# Replacements in an antibody Fv against an archaeal elongation factor-like protein

The starting design is an antibody Fv that sits across the strands and loops of a translation elongation factor-like protein from an unclassified Candidatus Micrarchaeota. Heavy Phe101 rests on the target's Phe10, Phe13 and Ala20, heavy CDR-H2 meets target Gly61 and Asp62, and both chains surround target Glu51 and His52.

Target, possibly a single domain: MEKTEVGKVFNYFAKIGVAAINLTGDLKAGNRIYVESSEPFEQTVESMQIEHETVREAKAGDGIGMKMAKPCHKGNRIYKIVE

Starting design: VH: EVQLQQSGPELVKPGASVKMSCKASGYTFTSPYMHWVKQKPGQGLEWIGYINTNTGSTKYNEKFKGKATLTSDKSSSTAYMELSSLTSEDSAVYYCARLPFDSYWGQGTLVTVSA VL: DIVMTQSPATLSVTPGDRVSLSCRASQSVDNYLHWYRQKSHESPRLLIKYVSDLESGIPSRFSGSGSGSDFTLSINSVEPEDVGVYYCQNSKGGSTTFGSGTKLEIK

Folding the sequences together gives this model.
């Protein structure tokens, strides 16, 4: 499985299950990601938010919110899975 | 720990412009979005807009389009707001803040517009 | 344009009282509702995020509830240090709107 780091979690809001992520690479809805948490997991990017506004794509340098399938924490790295 | 240090108070004449700064320091990584908020004396809080300090992308409250201009300098971790065509209605304290993901606010910059 | 209306405008209480501050949005803001306190001559301070998530370092006497368009900040037992103006904030849709504010005073 080939993967490229595209971001790092800077906050996690457990009540709503949303991670706040600083991107270092581009991301689009439909991409598969690997979350390097204490219990690593994969998910599909269904939607992203820039300041609570839904977007379908985001670029390196953006901060985004994303609904996460499992909990994560500040500092967890996010990788985009390459087919 | 993140700290937001804003520039000092400004006394300016009607029709002039003023540019204020907000410098971030003492932090690890955090949201790239810097928000600006206006508070007239004895009144509530009014959102002006935000800037992505990494990319320069902005979003403005429609009320402040043409009044406020947000810029940033990545190398100095400093965000700027310029207010143009000043009137007495622009006399206020202006805050920079990380909202809502972070809980960091600057100390505010007082702008007084006086003939 | 989402208008955030807070009530009452001013609340005068005795230390130890249980109080509730109301925030109503003109349309649903989902759970993108946050509470701040601003003490005299200070910047606002975040108390509660996403309706009910208490910010680190905020006393447990503070709590938040509600959903959609009707929200409440509760203070279980008011202390003198709680004086200030309380603002709700909507962050839905990429912009933000603050409520009109509730001033809390000690009698």
């Amino acid at each position: 499985m080939e993967k490229t780091e595209v971001g790092k979690v800077f906050n996690y809001f457990a009540k709503i299950g949303v991670a706040a992520i600083n991107l270092t690479g581009d991301l689009k809805a439909g991409n598969r990601i690997y979350v390097e948490s204490s219990e690593p997991f994969e998910q599909t990017v269904e939607s992203m938010q820039i300041e609570h506004e839904t977007v379908r794509e985001a670029k390196a340098g953006d901060g985004i919110g994303m609904k996460m399938a499992k909990p994560c924490h500040k500092g967890n790295r996010i990788y985009k899975i390459v087919e | 720990e993140v700290q937001l240090q804003q520039s000092g108070p400004e006394l300016v004449k009607p029709g002039a412009s003023v540019k204020m700064s907000c410098k971030a320091s003492g932090y690890t990584f955090t949201s790239p979005y810097m928000h600006w908020v206006k508070q007239k004396p004895g009144q509530g809080l009014e959102w002006i807009g935000y800037i992505n300090t990494n990319t320069g992308s902005t979003k403005y409250n429609e009320k402040f389009k043409g009044k406020a201009t947000l810029t940033s300098d990545k190398s100095s971790s400093t965000a700027y707001m310029e207010l143009s065509s000043l009137t007495s209605e622009d006399s206020a304290v202006y805050y920079c803040a990380r909202l809502p993901f972070d809980s960091y606010w600057g100390q505010g910059t007082l702008v007084t517009v006086s003939a | 344009d989402i208008v955030m209306t807070q009530s009452p405008a001013t609340l005068s209480v005795t230390p130890g009282d249980r109080v509730s501050l109301s925030c109503r949005a003109s349309q649903s803001v989902d759970n993108y509702l946050h509470w701040y306190r601003q003490k005299s001559h200070e910047s606002p301070r975040l108390l509660i995020k996403y309706v009910s998530d208490l910010e680190s370092g905020i006393p447990s006497r503070f709590s938040g509830s509600g959903s959609g368009s009707d929200f409440t900040l509760s203070i279980n037992s008011v202390e003198p240090e709680d004086v200030g103006v309380y603002y709700c904030q909507n962050s839905k849709g990429g912009s933000t709107t603050f409520g009109s504010g509730t001033k809390l005073e000690i009698k």

All structures and outcomes here are model predictions, and experiments could disagree. Residues labelled heavy or light belong to the antibody, numbered sequentially along each chain. Each round is compared with the baseline, the best design so far.

## Round 1: heavy Glu29, Arg55 and Tyr101

Glutamate in place of heavy Phe29, arginine in place of heavy Thr55 and tyrosine in place of heavy Phe101 are together computed to be favorable. Glu29 trades some packing for a hydrogen bond to target Asn22. Arg55 reaches a salt bridge with target Asp62, despite the like charge of target Lys59 nearby. Tyr101 keeps the old ring's contacts and adds target His52 and Gly65. Any could contribute, and all three enter the baseline.

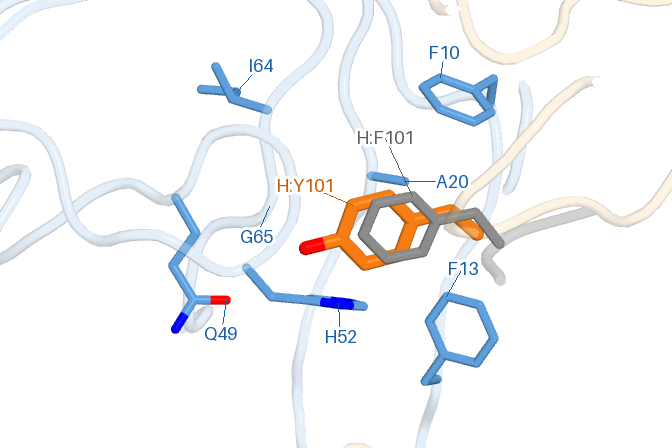
Tyrosine in place of heavy Phe101 near target Phe10, Phe13, Ala20 and His52, with the old side chain gray, the new orange and the target blue. Dashes in these pictures mark polar contacts in a single prediction; a bond that most other predictions lack is treated as absent in the text.

## Round 2: heavy Phe33 and Phe52

Phenylalanine in place of both heavy Tyr33 and heavy Asn52 is predicted to be strongly deleterious. No reliable binding arrangement emerges. Tyr33 hydrogen-bonds to the backbone of target Gly63, and Asn52 to target Gly61 and Asp62, bonds a phenyl ring cannot supply.

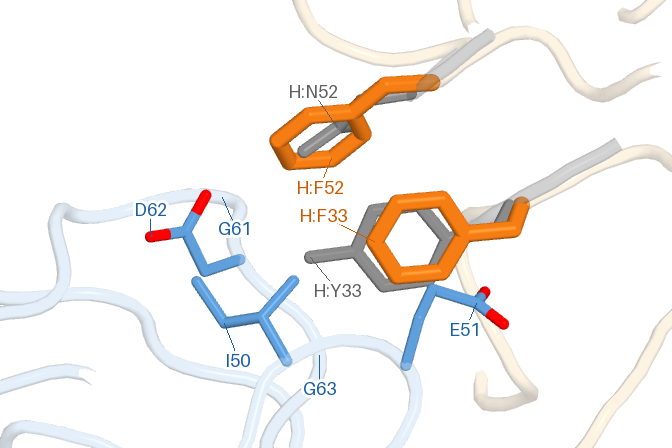
Phenylalanine in place of heavy Tyr33 and Asn52, with target Ile50, Glu51 and Gly61 to Gly63.

## Round 3: light Glu30 and Asp52

With glutamate in place of light Asp30 and aspartate in place of light Ser52, predicted binding is stronger. Ser52 only grazes target Lys15, whereas Asp52 makes a salt bridge and a backbone hydrogen bond with it. Light position 30 has no consistent contact either way, so the charge pair is the likelier cause. Both join the baseline.

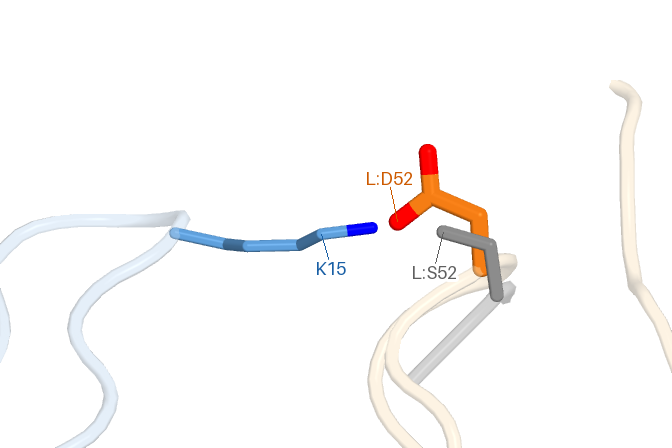
Aspartate in place of light Ser52, with target Lys15.

## Round 4: heavy Thr32

Threonine in place of heavy Pro32 is predicted to destabilize the complex greatly. The model cannot place this variant with confidence. Proline packs against target Gly63, and its rigid ring may also hold CDR-H1 in shape.

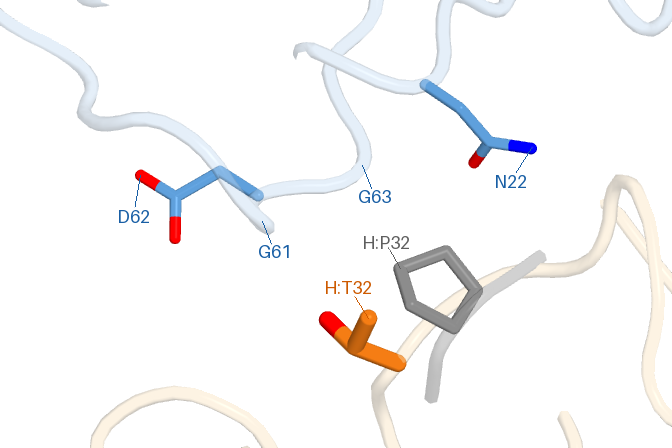
Threonine in place of heavy Pro32, with target Asn22 and Gly61 to Gly63.

## Round 5: light Pro50

Proline in place of light Tyr50 is computed to be highly unfavorable. Tyrosine covers target Phe13, Ile16 and His52 and hydrogen-bonds to the histidine, while proline keeps no lasting contact. Backbone bonds from light Ser91 and Gly93 to that histidine also vanish, suggesting that the ring supports its neighbors.

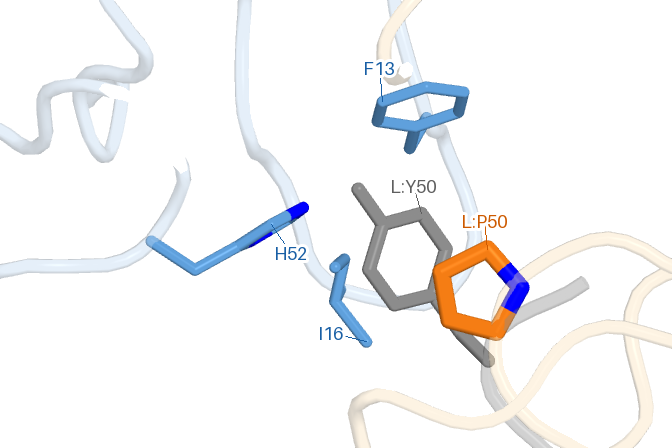
Proline in place of light Tyr50, with target Phe13, Ile16 and His52.

## Round 6: heavy Lys35, Trp101 and Trp102

Lysine in place of heavy His35, with tryptophan in place of heavy Tyr101 and Asp102, makes predicted binding much weaker. Lys35 turns a hydrogen bond with target Glu51 into a salt bridge, and Trp102 still touches target Phe10. Trp101 bonds to Glu51 but loses the target's Asn11, His52, Ile64 and Gly65. Two bulky rings may fit CDR-H3 poorly.

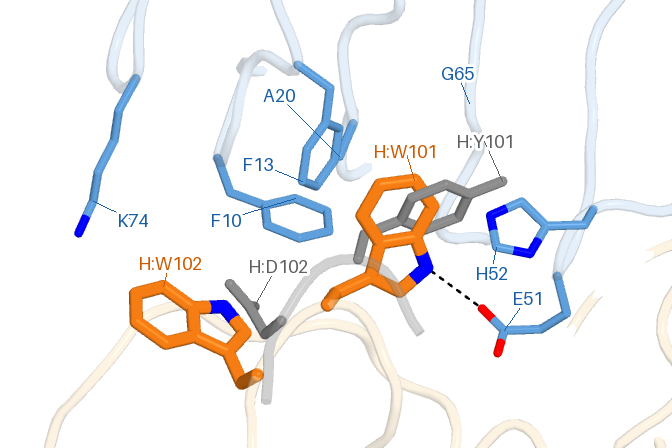
Tryptophan in place of heavy Tyr101 and Asp102, near target Phe10, Phe13, Ala20 and Glu51.

## Round 7: heavy Lys52

Lysine in place of heavy Asn52 is predicted to be very deleterious. A salt bridge to target Asp62 replaces hydrogen bonds to it and to the Gly61 backbone, and heavy Glu29 loses its contacts. The short amide apparently fits in a way that a long, charged side chain cannot.

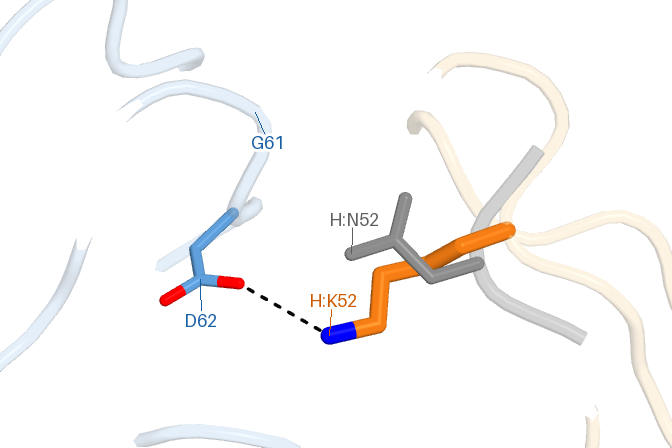
Lysine in place of heavy Asn52, with target Gly61 and Asp62.

## Round 8: heavy Asp28 and Leu52

Aspartate in place of heavy Thr28 and leucine in place of heavy Asn52 are predicted to destabilize the complex severely. Asp28 exchanges a hydrogen bond to target Lys74 for a salt bridge to target Lys8. Leucine, close to asparagine in size but nonpolar, only brushes target Gly61 and Asp62, so size alone seems insufficient.

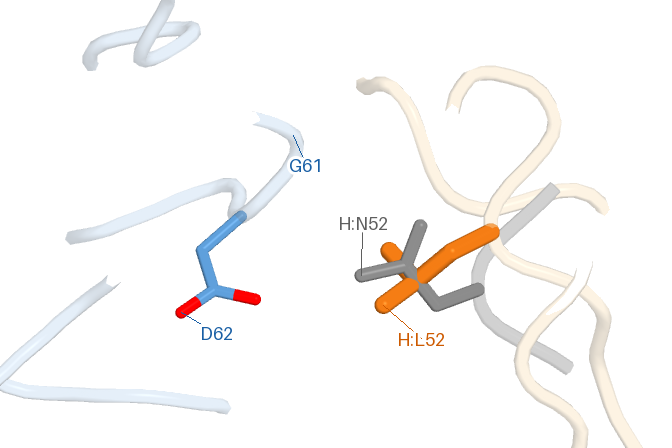
Leucine in place of heavy Asn52, with target Gly61 and Asp62.

## Round 9: heavy Tyr29 and Ile31, light His32

Predicted binding is far weaker with tyrosine in place of heavy Glu29, isoleucine in place of heavy Ser31 and histidine in place of light Tyr32. Tyr29 gives up packing on target Lys8 and Phe10, while Ile31 adds target Ala20. Light His32 bonds to target His52 instead of Gln49. Heavy Tyr101 loses target Phe10, perhaps displaced by the isoleucine, though no single cause is isolated.

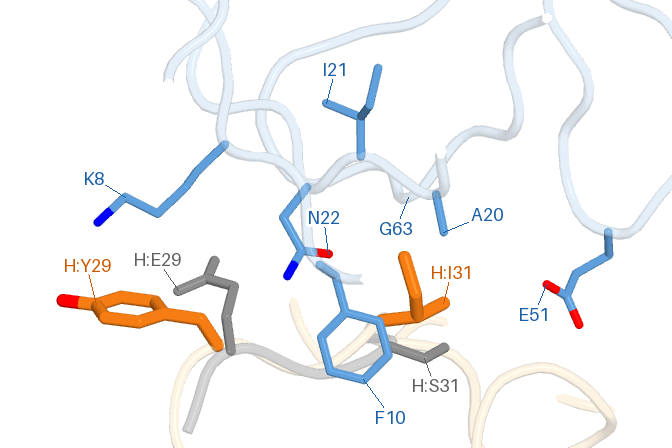
Tyrosine in place of heavy Glu29 and isoleucine in place of heavy Ser31, near target Lys8, Phe10, Ala20 and Asn22.

## Round 10: heavy Thr52 and Asn101, light Pro94

Threonine in place of heavy Asn52, asparagine in place of heavy Tyr101 and proline in place of light Gly94 are computed to be strongly unfavorable. The complex has no dependable predicted structure. The changes remove the amide at target Asp62, the ring on target Phe10 and Phe13, and a flexible glycine bonded to the target Glu51 backbone.

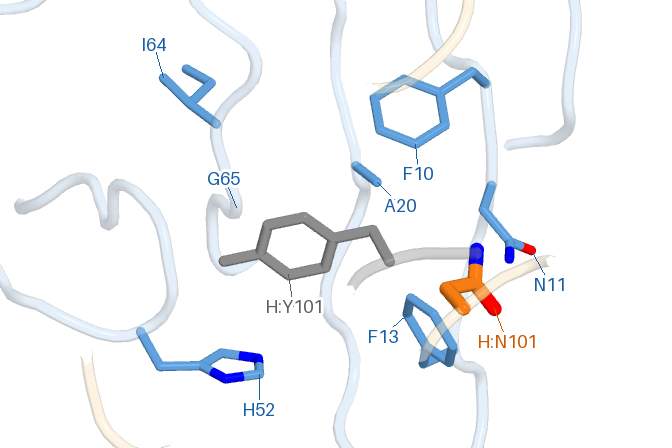
Asparagine in place of heavy Tyr101, laid onto the earlier design's pose near target Phe10, Phe13 and Ala20.

## Round 11: light Leu32 and Glu53

Leucine in place of light Tyr32 and glutamate in place of light Asp53 are predicted to be deleterious. Leucine still packs against target His52 but cannot hydrogen-bond to target Gln49. The longer acid only skims target Lys15, where aspartate packs. Either loss could matter.

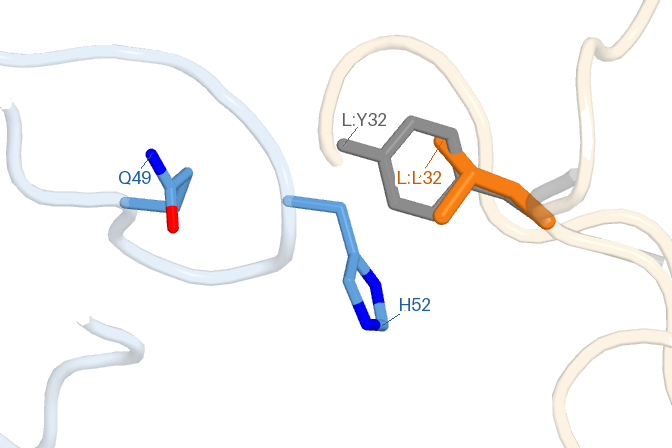
Leucine in place of light Tyr32, with target Gln49 and His52.

## Round 12: light Phe32, Leu50 and Ala91

Phenylalanine in place of light Tyr32, leucine in place of light Tyr50 and alanine in place of light Ser91 leave predicted binding much weaker. Each removes a hydroxyl. Phe32 and Leu50 retain some packing, but the hydrogen bonds to target Gln49 and His52 disappear, including light Gly93's. This patch appears to need polar partners.

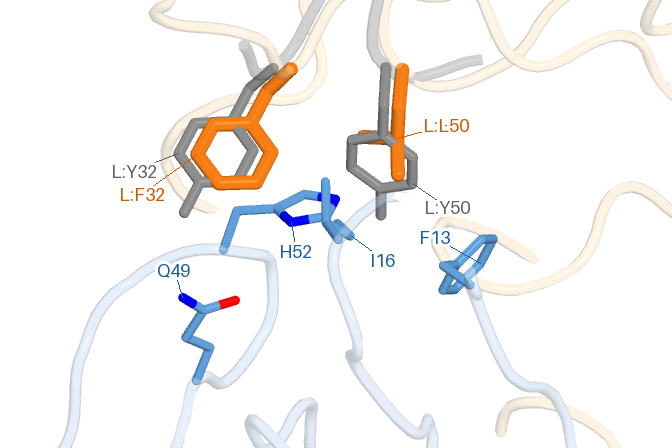
Leucine in place of light Tyr50 and phenylalanine in place of light Tyr32, with target Phe13, Ile16, Gln49 and His52.

## Round 13: heavy Asp50, Tyr52 and Phe101

Aspartate in place of heavy Tyr50, tyrosine in place of heavy Asn52 and phenylalanine in place of heavy Tyr101 are predicted to destabilize the complex sharply. Its arrangement becomes uncertain. Phe101 is accommodated in the starting design, so suspicion falls on losing Asn52's bonds and on placing an acid where Tyr50 packs against target Glu51.

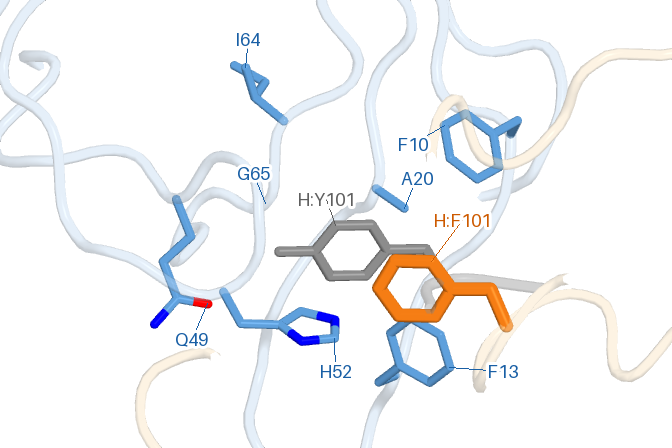
Phenylalanine in place of heavy Tyr101, near target Phe10, Phe13, Ala20 and His52.

## Round 14: heavy Phe33, light Lys91

Phenylalanine in place of heavy Tyr33 and lysine in place of light Ser91 are computed to be very unfavorable. Phe33 preserves the packing but loses the bond to target Gly63. Lys91 gains a salt bridge to target Glu51 while surrendering hydrogen bonds to target His52. The charge pair apparently cannot compensate.

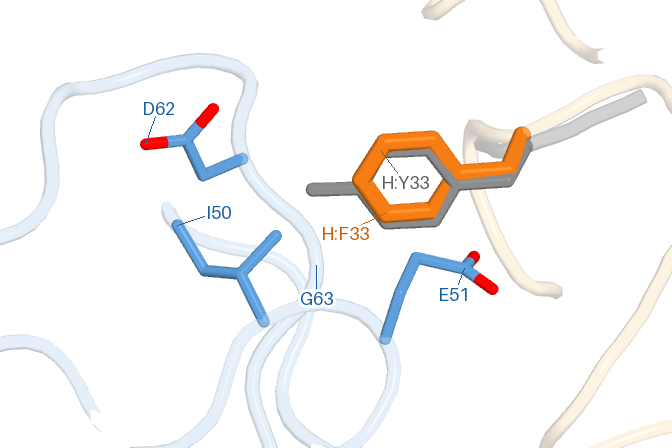
Phenylalanine in place of heavy Tyr33, with target Ile50, Glu51, Asp62 and Gly63.

## Round 15: light Lys52

With lysine in place of light Asp52, predicted binding is weaker. The salt bridge and backbone bond to target Lys15 give way to a glancing contact between like charges, supporting the reading of round 3.

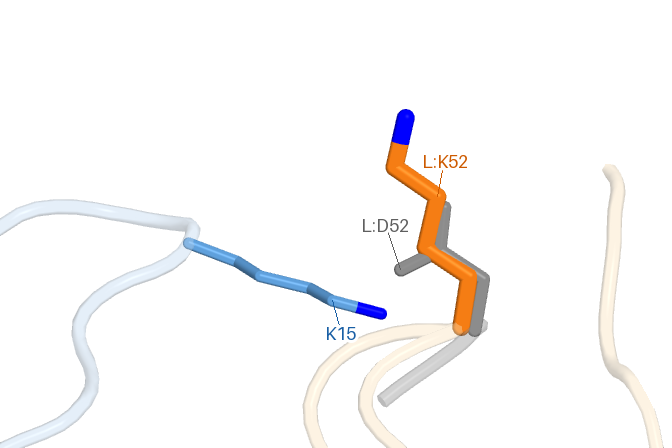
Lysine in place of light Asp52, with target Lys15.

## Round 16: heavy Lys99, light Asn93 and Lys94

Lysine in place of heavy Leu99, asparagine in place of light Gly93 and lysine in place of light Gly94 are predicted to be highly deleterious. Heavy position 99 stays marginal to target Glu51. Both backbone bonds from the glycines to target Glu51 and His52 disappear, perhaps because side chains prevent so close an approach.

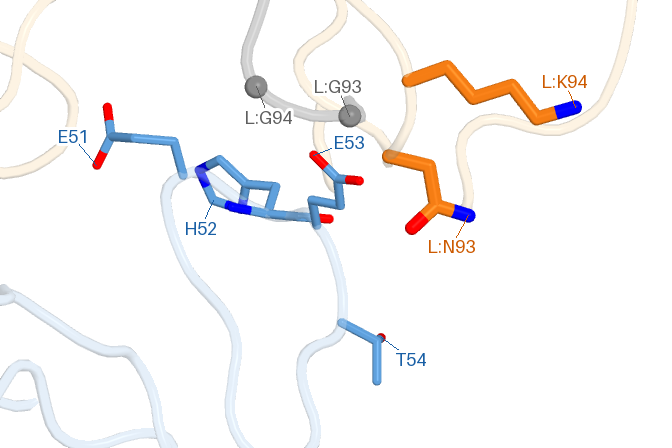
Asparagine and lysine in place of light Gly93 and Gly94, with target Glu51 to Thr54.

## Round 17: heavy Ser100

Serine in place of heavy Pro100 is predicted to be beneficial. Proline packs against target Glu51 and His52, whereas serine gives up the histidine and hydrogen-bonds to the glutamate. Heavy Lys59 gains a salt bridge to target Glu53, although light Asp52 loses its own to target Lys15. The new hydrogen bond plausibly tips the balance, and Ser100 enters the baseline.

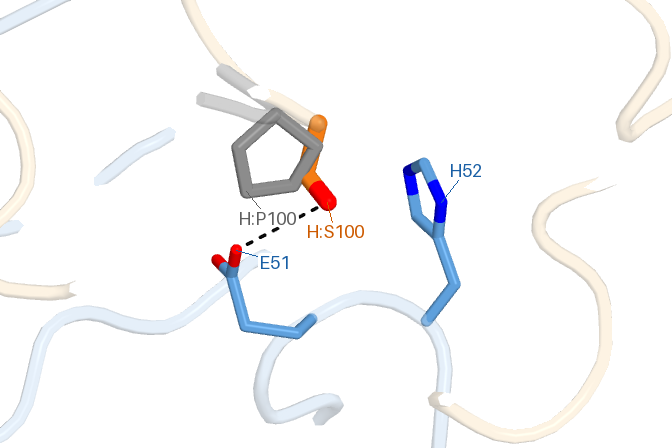
Serine in place of heavy Pro100, with target Glu51 and His52.

## Round 18: heavy Arg100, light Met50 and Asn91

Arginine in place of heavy Ser100, methionine in place of light Tyr50 and asparagine in place of light Ser91 make predicted binding far weaker. Arg100 bonds to the backbone of target Glu51 without forming a salt bridge. Met50 only grazes target Ile16, and neither light replacement hydrogen-bonds to target His52, a likely source of the decline.

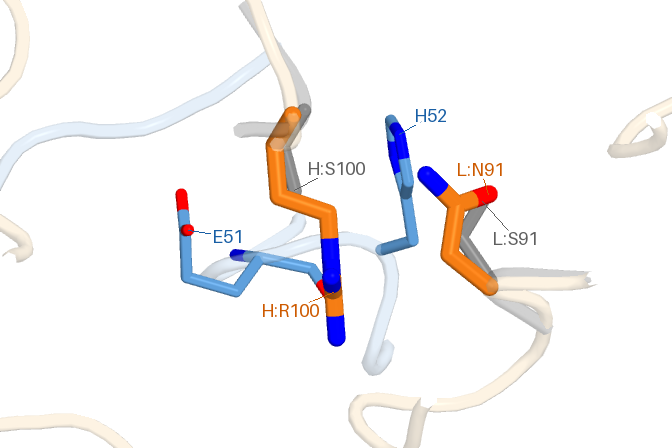
Arginine in place of heavy Ser100 and asparagine in place of light Ser91, with target Glu51 and His52.

## The final design and what the target wants

The best design is the round 17 baseline, carrying heavy Glu29, Arg55, Ser100 and Tyr101 with light Glu30 and Asp52. Its predicted binding is far stronger than the start's, and its interface is modelled with confidence.

Final design: VH: EVQLQQSGPELVKPGASVKMSCKASGYTETSPYMHWVKQKPGQGLEWIGYINTNRGSTKYNEKFKGKATLTSDKSSSTAYMELSSLTSEDSAVYYCARLSYDSYWGQGTLVTVSA VL: DIVMTQSPATLSVTPGDRVSLSCRASQSVENYLHWYRQKSHESPRLLIKYVDDLESGIPSRFSGSGSGSDFTLSINSVEPEDVGVYYCQNSKGGSTTFGSGTKLEIK

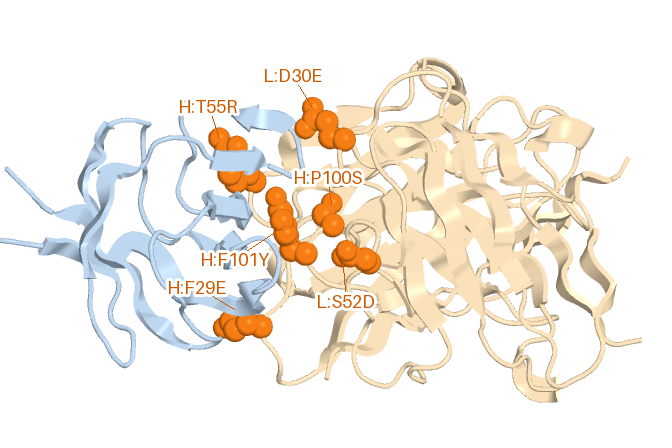
The final complex, with the target pale blue, the binder pale orange and side chains that differ from the start as orange spheres.

The predictions favor tyrosine-sized aromatics at heavy 101 and light 50, covering the hydrophobic patch around target Phe13. Around target Glu51 and His52, they favor hydrogen bonds from heavy His35 and Ser100, light Tyr50 and Ser91, and the backbones of light Gly93 and Gly94. Target Gly61 to Gly63 suits heavy Pro32, Tyr33 and the short amide of Asn52. At the edges, an acid at light 52 suits target Lys15 and light Tyr32 bonds to target Gln49, while heavy Glu29 and Arg55 are supported only as part of a group.

The predictions argue against stripping hydroxyls, enlarging the CDR-L3 glycines, replacing heavy Pro32 or Asn52, and facing target Lys15 with a positive charge. Every variant that puts lysine in place of a hydrogen-bonding residue at target Glu51 or Asp62 gains a salt bridge yet has much weaker predicted binding, so close polar fit appears to matter more there than added charge.